Substitutions in a nanobody designed against a VRR-NUC domain-containing protein

The target was a VRR-NUC domain-containing protein, modelled with this sequence: MTEEHRIQNEIRLNTPDCVLFRTNAGDFWQGKVIYSKIYKQNILINIRKIEGLPEGYSDLSGVRISDGKAVFIEVKTPTGRPTKQQRNFINKMREYGAVAGICRSVKDAVQLITKERN

The starting nanobody, numbered sequentially rather than by an antibody scheme, was: DVQLVESGGGLVQAGGSLRLSCAASGFTFSDTVMYWGRQAPGKGREWVSGINTDGSKAYYASSVKGRFTISRDNAKNTLYLQMNNLKPEDTALYYCATVLLAESDSGPDQLYWGQGTQVTVSS

This is the structural model for those sequences.
């Protein structure tokens, strides 16, 4: 478990005022599973790309119980830097009226969630 | 097998009280955040209350704050909702829910909820 994922879990377990889910952004591949004797593992052949959530989509999303507002939280370690796409996503969601922000701790998440607007 | 089974619903007059229970099995109850939600006739689902793993923090939608109390008994794997001063607008199917955290970094979180228990508040 990465430090970032640990922080994600701590936020989710200590913010009962929101229902939050972890998301896996990015693209996926679909194909036929075969066993490769060369690589000694299962591999996909005849693959096609399945486009997932847009780049920059936040690590945690859900809803604030008190008013039903959408919640988006980009989680970073204390030294981690959000990408441009992650910042843009957060900023756009705030523009649409969602509760959205970058959080490095439970304290950050609680402060974000208890504010009326960010 | 994750199961959430609600009970304690019924018909009550406005101003009355009910206590709902949610029996949980198939997962480590004390490691999860638990929620109550409801769905009124002809309306979408809404979240009512949430409680953290040890019960030390609880949260309420504004429409129920001061009237409803969420609690949990981790020894009995049971979640509760005490509903006081009930109003006709509280009439709904009430269900408990949880989000189970994926153990692996690549696994999806999973949302579970029960079938619900009907609460009907007459004027």
């Amino acid at each position: 478990m990465t430090e970032e994922h640990r922080i994600q879990n701590e936020i989710r377990l200590n913010t009962p005022d929101c229902v939050l889910f972890r998301t896996n952004a990015g693209d996926f591949w679909q194909g036929k599973v075969i066993y490769s004797k060369i690589y000694k593992q299962n591999i996909l052949i005849n693959i096609r790309k399945i486009e997932g959530l847009p780049e920059g989509y936040s690590d945690l999303s859900g809803v604030r119980i008190s008013d039903g507002k959408a919640v988006f939280i980009e989680v970073k370690t204390p030294t981690g830097r959000p990408t441009k796409q992650q910042r843009n996503f957060i900023n756009k969601m705030r523009e649409y009226g969602a509760v959205a922000g970058i959080c490095r701790s439970v304290k950050d998440a609680v402060q974000l969630i208890t504010k009326e607007r960010n | 097998d994750v199961q959430l089974v609600e009970s304690g619903g019924g018909l009550v007059q406005a101003g009355g009280s009910l206590r709902l229970s949610c029996a949980a099995s198939g997962f480590t109850f004390s490691d999860t955040v638990m929620y109550w939600g409801r769905q009124a006739p002809g309306k979408g689902r809404e979240w009512v209350s949430g409680i953290n793993t040890d019960g030390s923090k609880a949260y309420y939608a504004s429409s129920v704050k001061g009237r409803f109390t969420i609690s949990r008994d981790n020894a009995k794997n049971t979640l509760y909702l005490q509903m006081n001063n009930l109003k006709p607008e509280d009439t709904a199917l009430y269900y408990c829910a949880t989000v189970l955290l994926a153990e692996s970094d690549s696994g999806p979180d999973q949302l579970y909820w029960g079938q619900g228990t009907q609460v009907t508040v007459s004027s």

All structures and effects on binding came from a structure prediction model, so they are plausible estimates rather than measurements.

The first variant, L101F+D105E in CDR3, scored above the starting design and became the baseline. F101 lay against the same helical target residues as the leucine had, N9, R12 and L13. E105 stayed against target H5 but exchanged the aspartate's hydrogen bond to it for bonds to target T2, and its backbone bonded to target R22. Binder W47 lost contact with target I65. Either the broader ring or the longer acid could have helped, and the pair did not separate their effects.

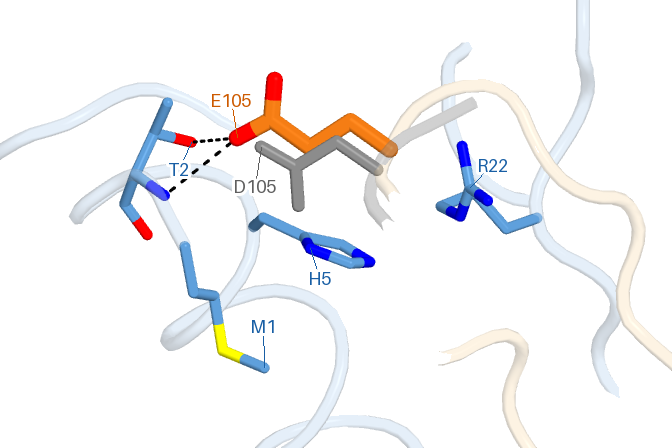
D105E is shown with target M1, T2, H5 and R22, with the old side chain in gray, the new one in orange and target residues in blue. In every panel, a dashed line is a polar contact in that particular model; the text goes by what most predictions agree on, which may be fewer bonds.

Y35F, in CDR1, ranked lower than the baseline and was not kept. The tyrosine had hydrogen bonded to the backbone of target C18 while resting on target V19 and I65. Phenylalanine retained those nonpolar contacts and also touched target P16 and C18, but had no hydroxyl to make the bond, and binder W47 lost contact with target V63. The added packing apparently could not replace the polar anchor.

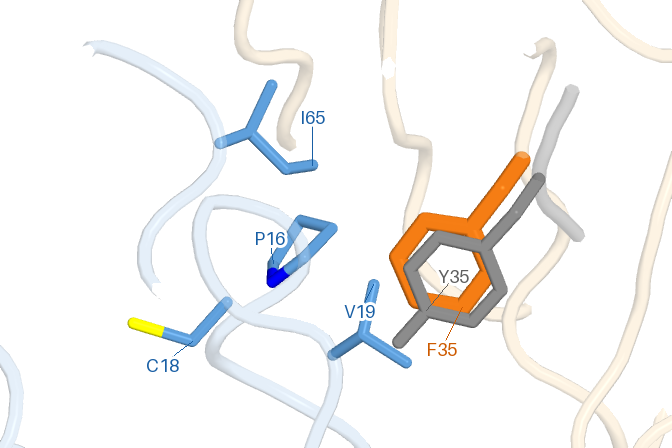
Y35F is shown with target P16, C18, V19 and I65.

Y35R scored far below the baseline. The variant could not be placed on the target with confidence, so no new contacts could be assigned. A flexible, charged side chain was probably a poor substitute for an aromatic ring beside the hydrophobic target residues V19 and I65.

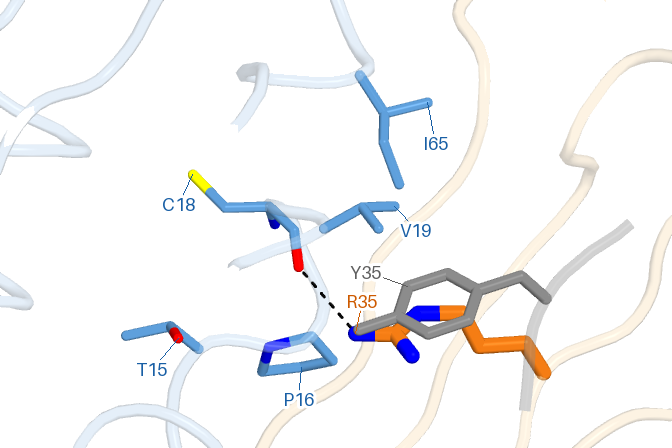
Y35R is shown with target T15, P16, C18, V19 and I65.

T53R, in CDR2, was predicted to boost binding and was carried forward. Threonine had only grazed target L13, whereas arginine packed against it, presumably because its long aliphatic stem could reach the leucine. Elsewhere, binder W47 regained contact with target I65, and binder S104 lost a backbone hydrogen bond to target R22.

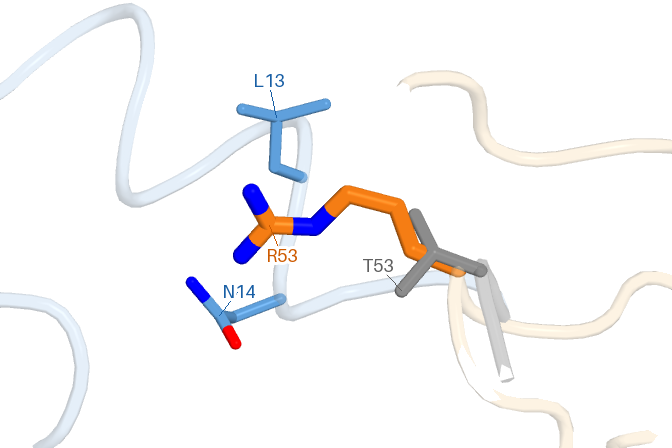
T53R is shown beside target L13 and N14.

F101L+E105D, which restored the original CDR3 while retaining R53, was predicted to bind more weakly than the new baseline. Leucine still met target N9, R12 and L13. Aspartate kept the hydrogen bonds to target H5 and R22 but no longer reached target M1 or the backbone of T2. The F101 and E105 pair thus remained preferable alongside R53 and stayed in place.

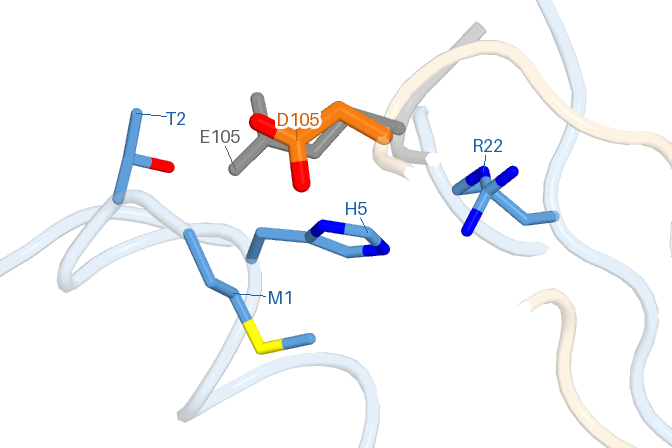
E105D is shown with target M1, T2, H5 and R22.

Y35R+Y59N, spanning CDR1 and CDR2, ranked far lower than the baseline. R35 preserved the hydrogen bond to the target C18 backbone and the contact with V19, but lost the packing against C18 and I65. N59 stayed against target P16 and D17 and bonded to the P16 backbone. Binder R53 and D109 gained salt bridges to target E10 and R22, respectively, while binder S62 lost its bonds to target S66 and binder V99 left target F21. Given its effect alone, Y35R was the likelier cause, suggesting that a hydrogen bond from this position was insufficient without the ring.

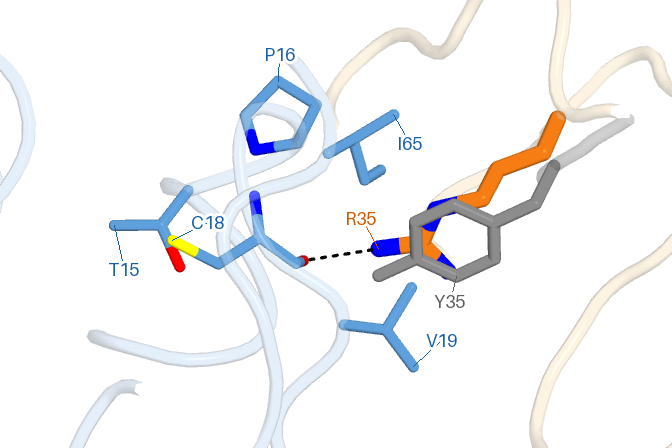
Y35R is shown among target T15, P16, C18, V19 and I65.

F101M was predicted to diminish binding. Where the CDR3 phenylalanine had covered target N9, R12 and L13, methionine touched only N9. Binder D109 gained packing against target F21 and R22, but binder E105 lost its bond to the target T2 backbone. The slender, flexible methionine seemed less able than a flat ring to cover this face of the helix.

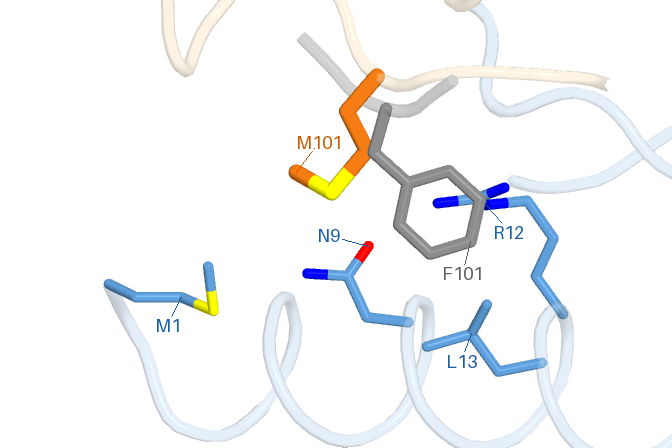
F101M is shown with target M1, N9, R12 and L13.

E105S, also in CDR3, was predicted to destabilize the complex greatly. Serine kept only the backbone hydrogen bond to target R22, giving up the glutamate's packing against target M1 and H5 and its bonds to T2 and H5. A short, neutral side chain was probably unable to engage the target's N-terminal segment as a carboxylate could.

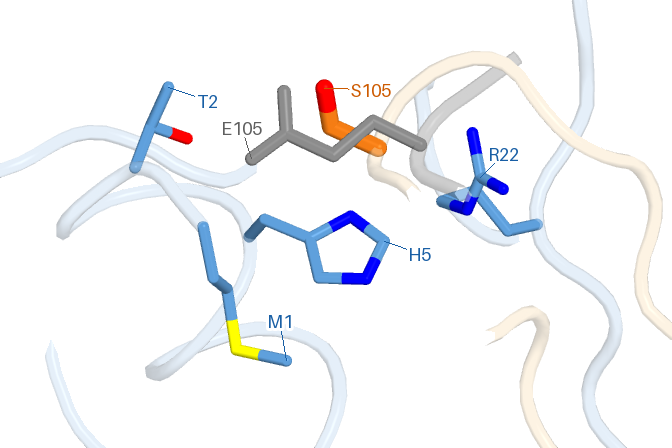
E105S is shown with target M1, T2, H5 and R22.

Y59V, in CDR2, ranked higher and was adopted into the baseline. Tyrosine had lain against target P16 and D17, while valine touched only D17. Nearby, binder K57 now packed against P16 and formed a salt bridge with D17. Binder Y35 lost its packing against target C18, and binder E105 its hydrogen bond to target H5. Removing the bulky tyrosine may have let CDR2 fit this target loop better, although the contacts did not establish which change mattered.

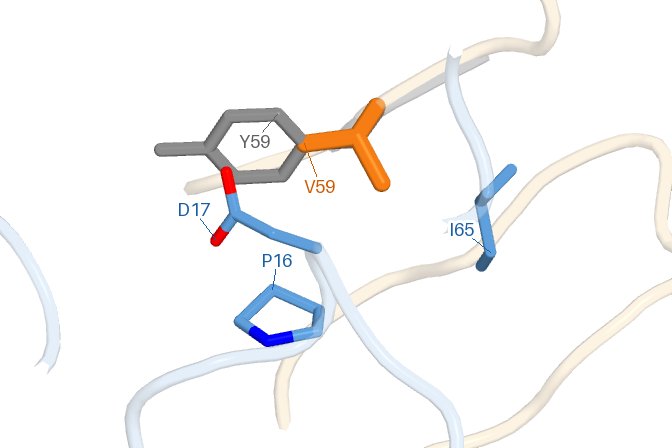
Y59V is shown with target P16, D17 and I65.

With F101I+D109A, both in CDR3, the design scored far below the updated baseline. Isoleucine touched target R12 and R22 but not N9 or L13. Alanine rested against target F21 and R22, without the aspartate's salt bridge to R12 or its hydrogen bond to the R22 backbone. Both the poorer coverage of the helix and the loss of the charge pair could have contributed.

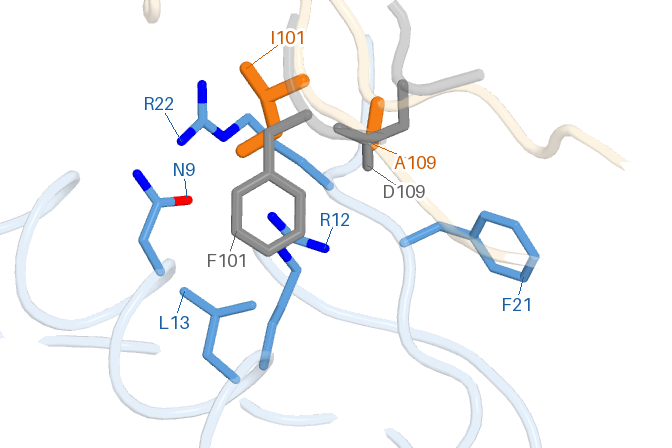
F101I+D109A is shown with target N9, R12, L13, F21 and R22.

The double reversion R53T+F101L was predicted to bind more weakly. T53 again only brushed target L13, while L101 contacted the same target residues as phenylalanine. Binder Y35 regained packing against target C18, and binder E105 added a hydrogen bond to target T2. Less extensive packing around target L13, which both substituted positions faced, was a plausible explanation.

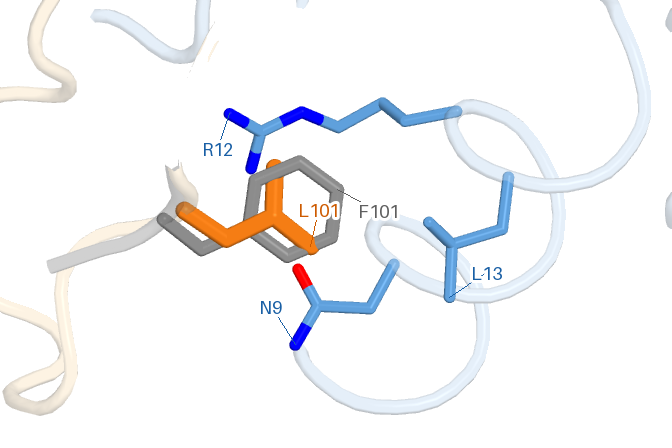
F101L is shown with target N9, R12 and L13.

E105D alone ranked about level with the baseline, which retained E105. Aspartate bonded to target H5 instead of the T2 backbone and preserved both the packing against H5 and the backbone bond to target R22. Either acid therefore appeared adequate. This pointed to position 101 as the more likely source of the earlier paired effects at 101 and 105, although those arose in different backgrounds.

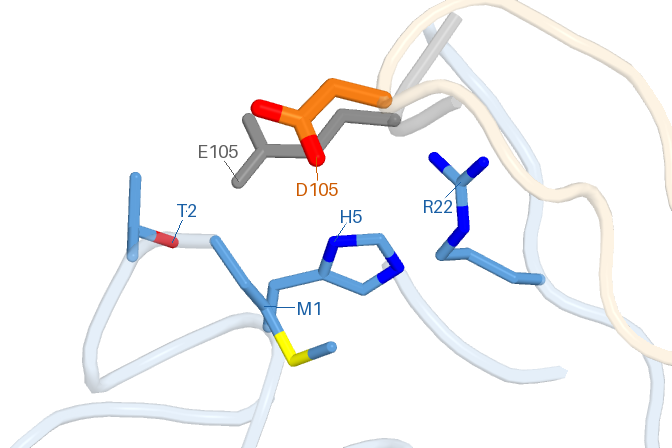
E105D is shown beside target M1, T2, H5 and R22.

V59I left predicted binding essentially unchanged and was not adopted. The larger side chain reached target P16 and I65 in addition to D17, but this extra nonpolar contact from CDR2 brought no evident benefit.

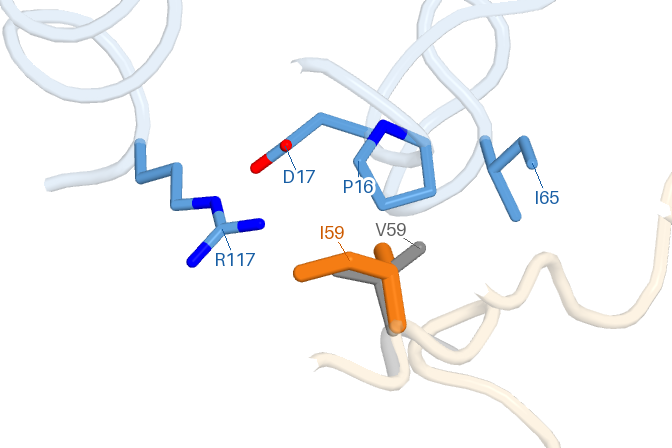
V59I is shown with target P16, D17, I65 and R117.

For V59Y+F101W, the prediction was much weaker binding. Tyrosine returned to target P16, and the salt bridge between binder K57 and target D17 disappeared. Tryptophan kept target N9 and R12 but contacted R22 in place of L13. Restoring tyrosine undid an earlier gain, and the indole may also have been too large to sit as phenylalanine did, but its share of the loss was not isolated.

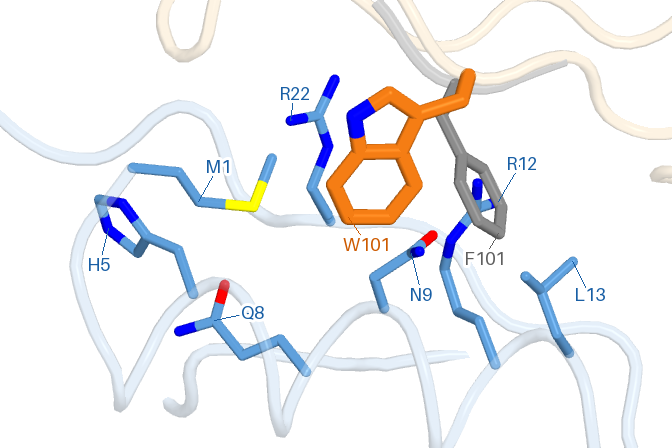
F101W is shown with nearby target residues, including N9, R12, L13 and R22.

V59N+S106Y, in CDR2 and CDR3, scored about the same as the baseline and was not carried forward. Asparagine stayed against target D17 and hydrogen bonded to it, while binder K57 lost its salt bridge to that residue, so one polar interaction may have offset the other. Y106 bonded to target N24 through its backbone just as serine had, an interaction that need not depend on the side chain.

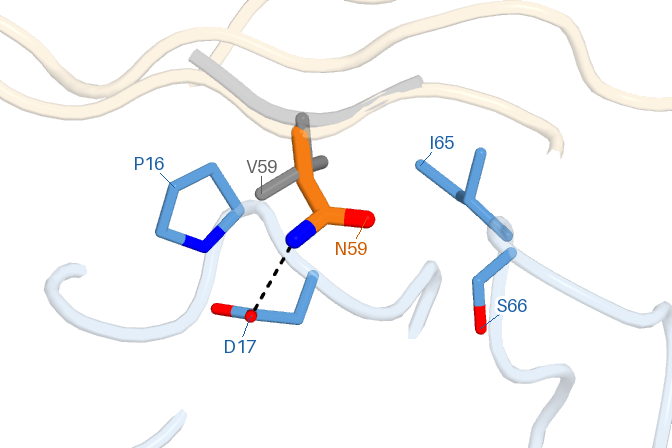
V59N is shown with target P16, D17, I65 and S66.

V33S+D109K, in CDR1 and CDR3, ranked far lower, and no reliable binding geometry emerged. In the baseline, V33 had rested on target L13 and P16, and D109 had paired with target R12. Serine would be expected to weaken that hydrophobic contact, and lysine to place a positive charge beside target R12 and R22. Either could have disrupted the interface.

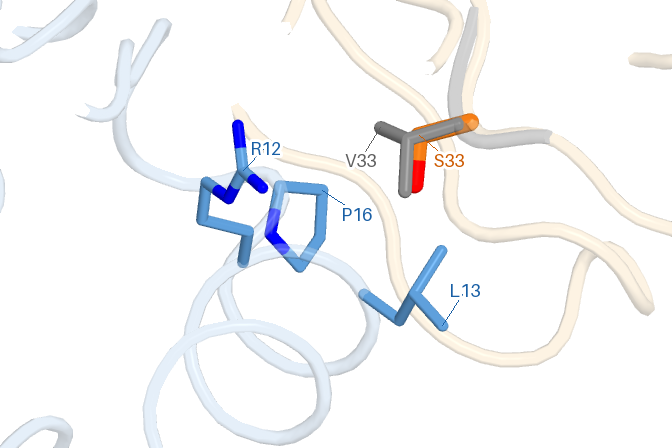
V33S is shown with target R12, L13 and P16, with the variant superimposed on the earlier design's pose.

I51L+E105D made little difference to the predicted stability of the complex, and the baseline was retained. CDR2 position 51 made only marginal contact with target P16 as either isomer. D105 lay against target H5 and bonded to it, but lacked the glutamate's bonds to target T2 and R22. This again suggested that an acid engaging H5 was sufficient.

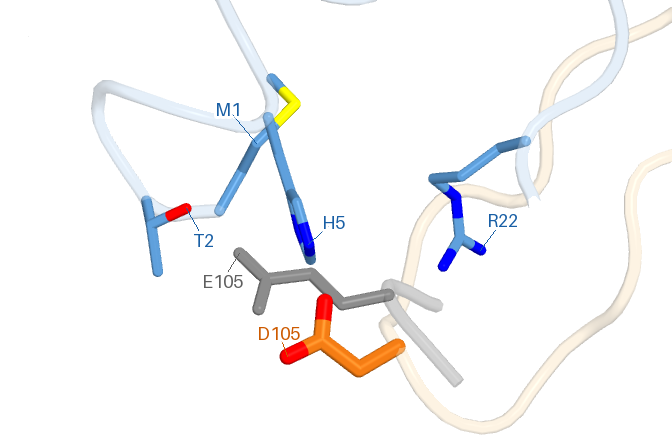
E105D is shown near target M1, T2, H5 and R22.

V59H scored on a par with the baseline and did not replace it. Histidine lay against target P16 and D17 and hydrogen bonded to target D17 and R117. Binder Y35 regained packing against target C18, while binder K57 lost its salt bridge to D17. That bridge thus appeared dispensable, at least when position 59 bonded to D17 itself.

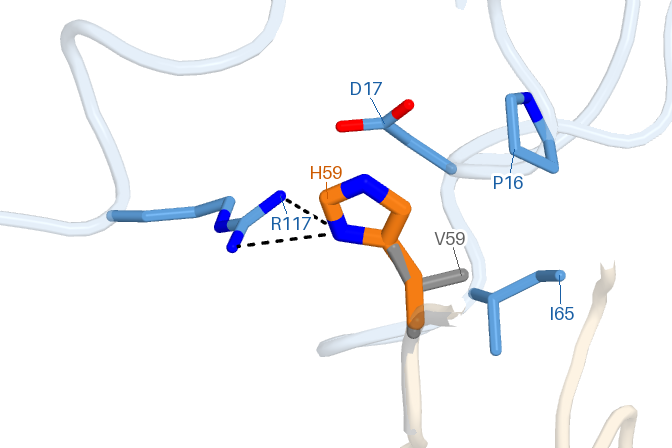
V59H is shown with target P16, D17, I65 and R117.

The best design overall carried T53R+Y59V+L101F+D105E. It ranked far higher than the starting nanobody, and its interface was predicted with confidence.

Its sequence was: DVQLVESGGGLVQAGGSLRLSCAASGFTFSDTVMYWGRQAPGKGREWVSGINRDGSKAVYASSVKGRFTISRDNAKNTLYLQMNNLKPEDTALYYCATVLFAESESGPDQLYWGQGTQVTVSS

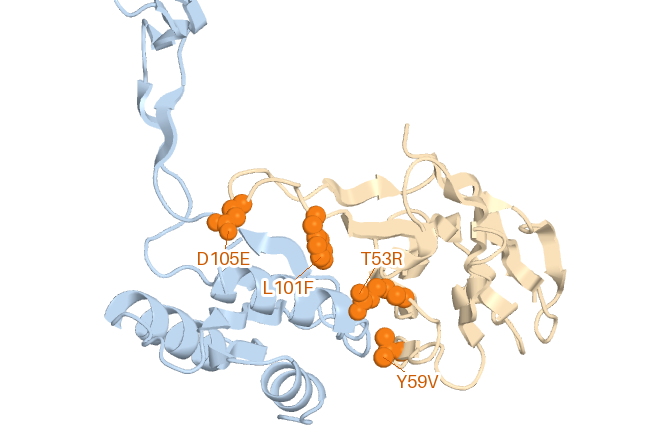
The final complex is shown with the target in pale blue, the binder in pale orange and the side chains that differ from the start as orange spheres.

Taken together, the predictions favored a binder that covered the target helix at N9, R12 and L13. Phenylalanine served best at binder position 101, and arginine at 53 reached target L13, which binder V33 also contacted. At binder position 35 they favored tyrosine, with its ring against target V19 and I65 and its hydroxyl bonded to the C18 backbone. Position 105 called for glutamate or aspartate facing target T2 and H5. Binder D109, paired with target R12, appeared worth preserving, although neither it nor V33 was changed alone. Binder W47, V99 and L111 supplied further hydrophobic contacts but were never varied. Position 59 was permissive, accommodating valine, isoleucine, histidine and, in a double substitution, asparagine.

The predictions disfavored removing the hydroxyl or introducing arginine at binder position 35, as well as tyrosine at 59, methionine at 101 and serine at 105. Leucine, isoleucine or tryptophan at 101, serine at 33 and loss of the acid at 109 were also associated with weaker predicted binding, though each was tested only together with another substitution.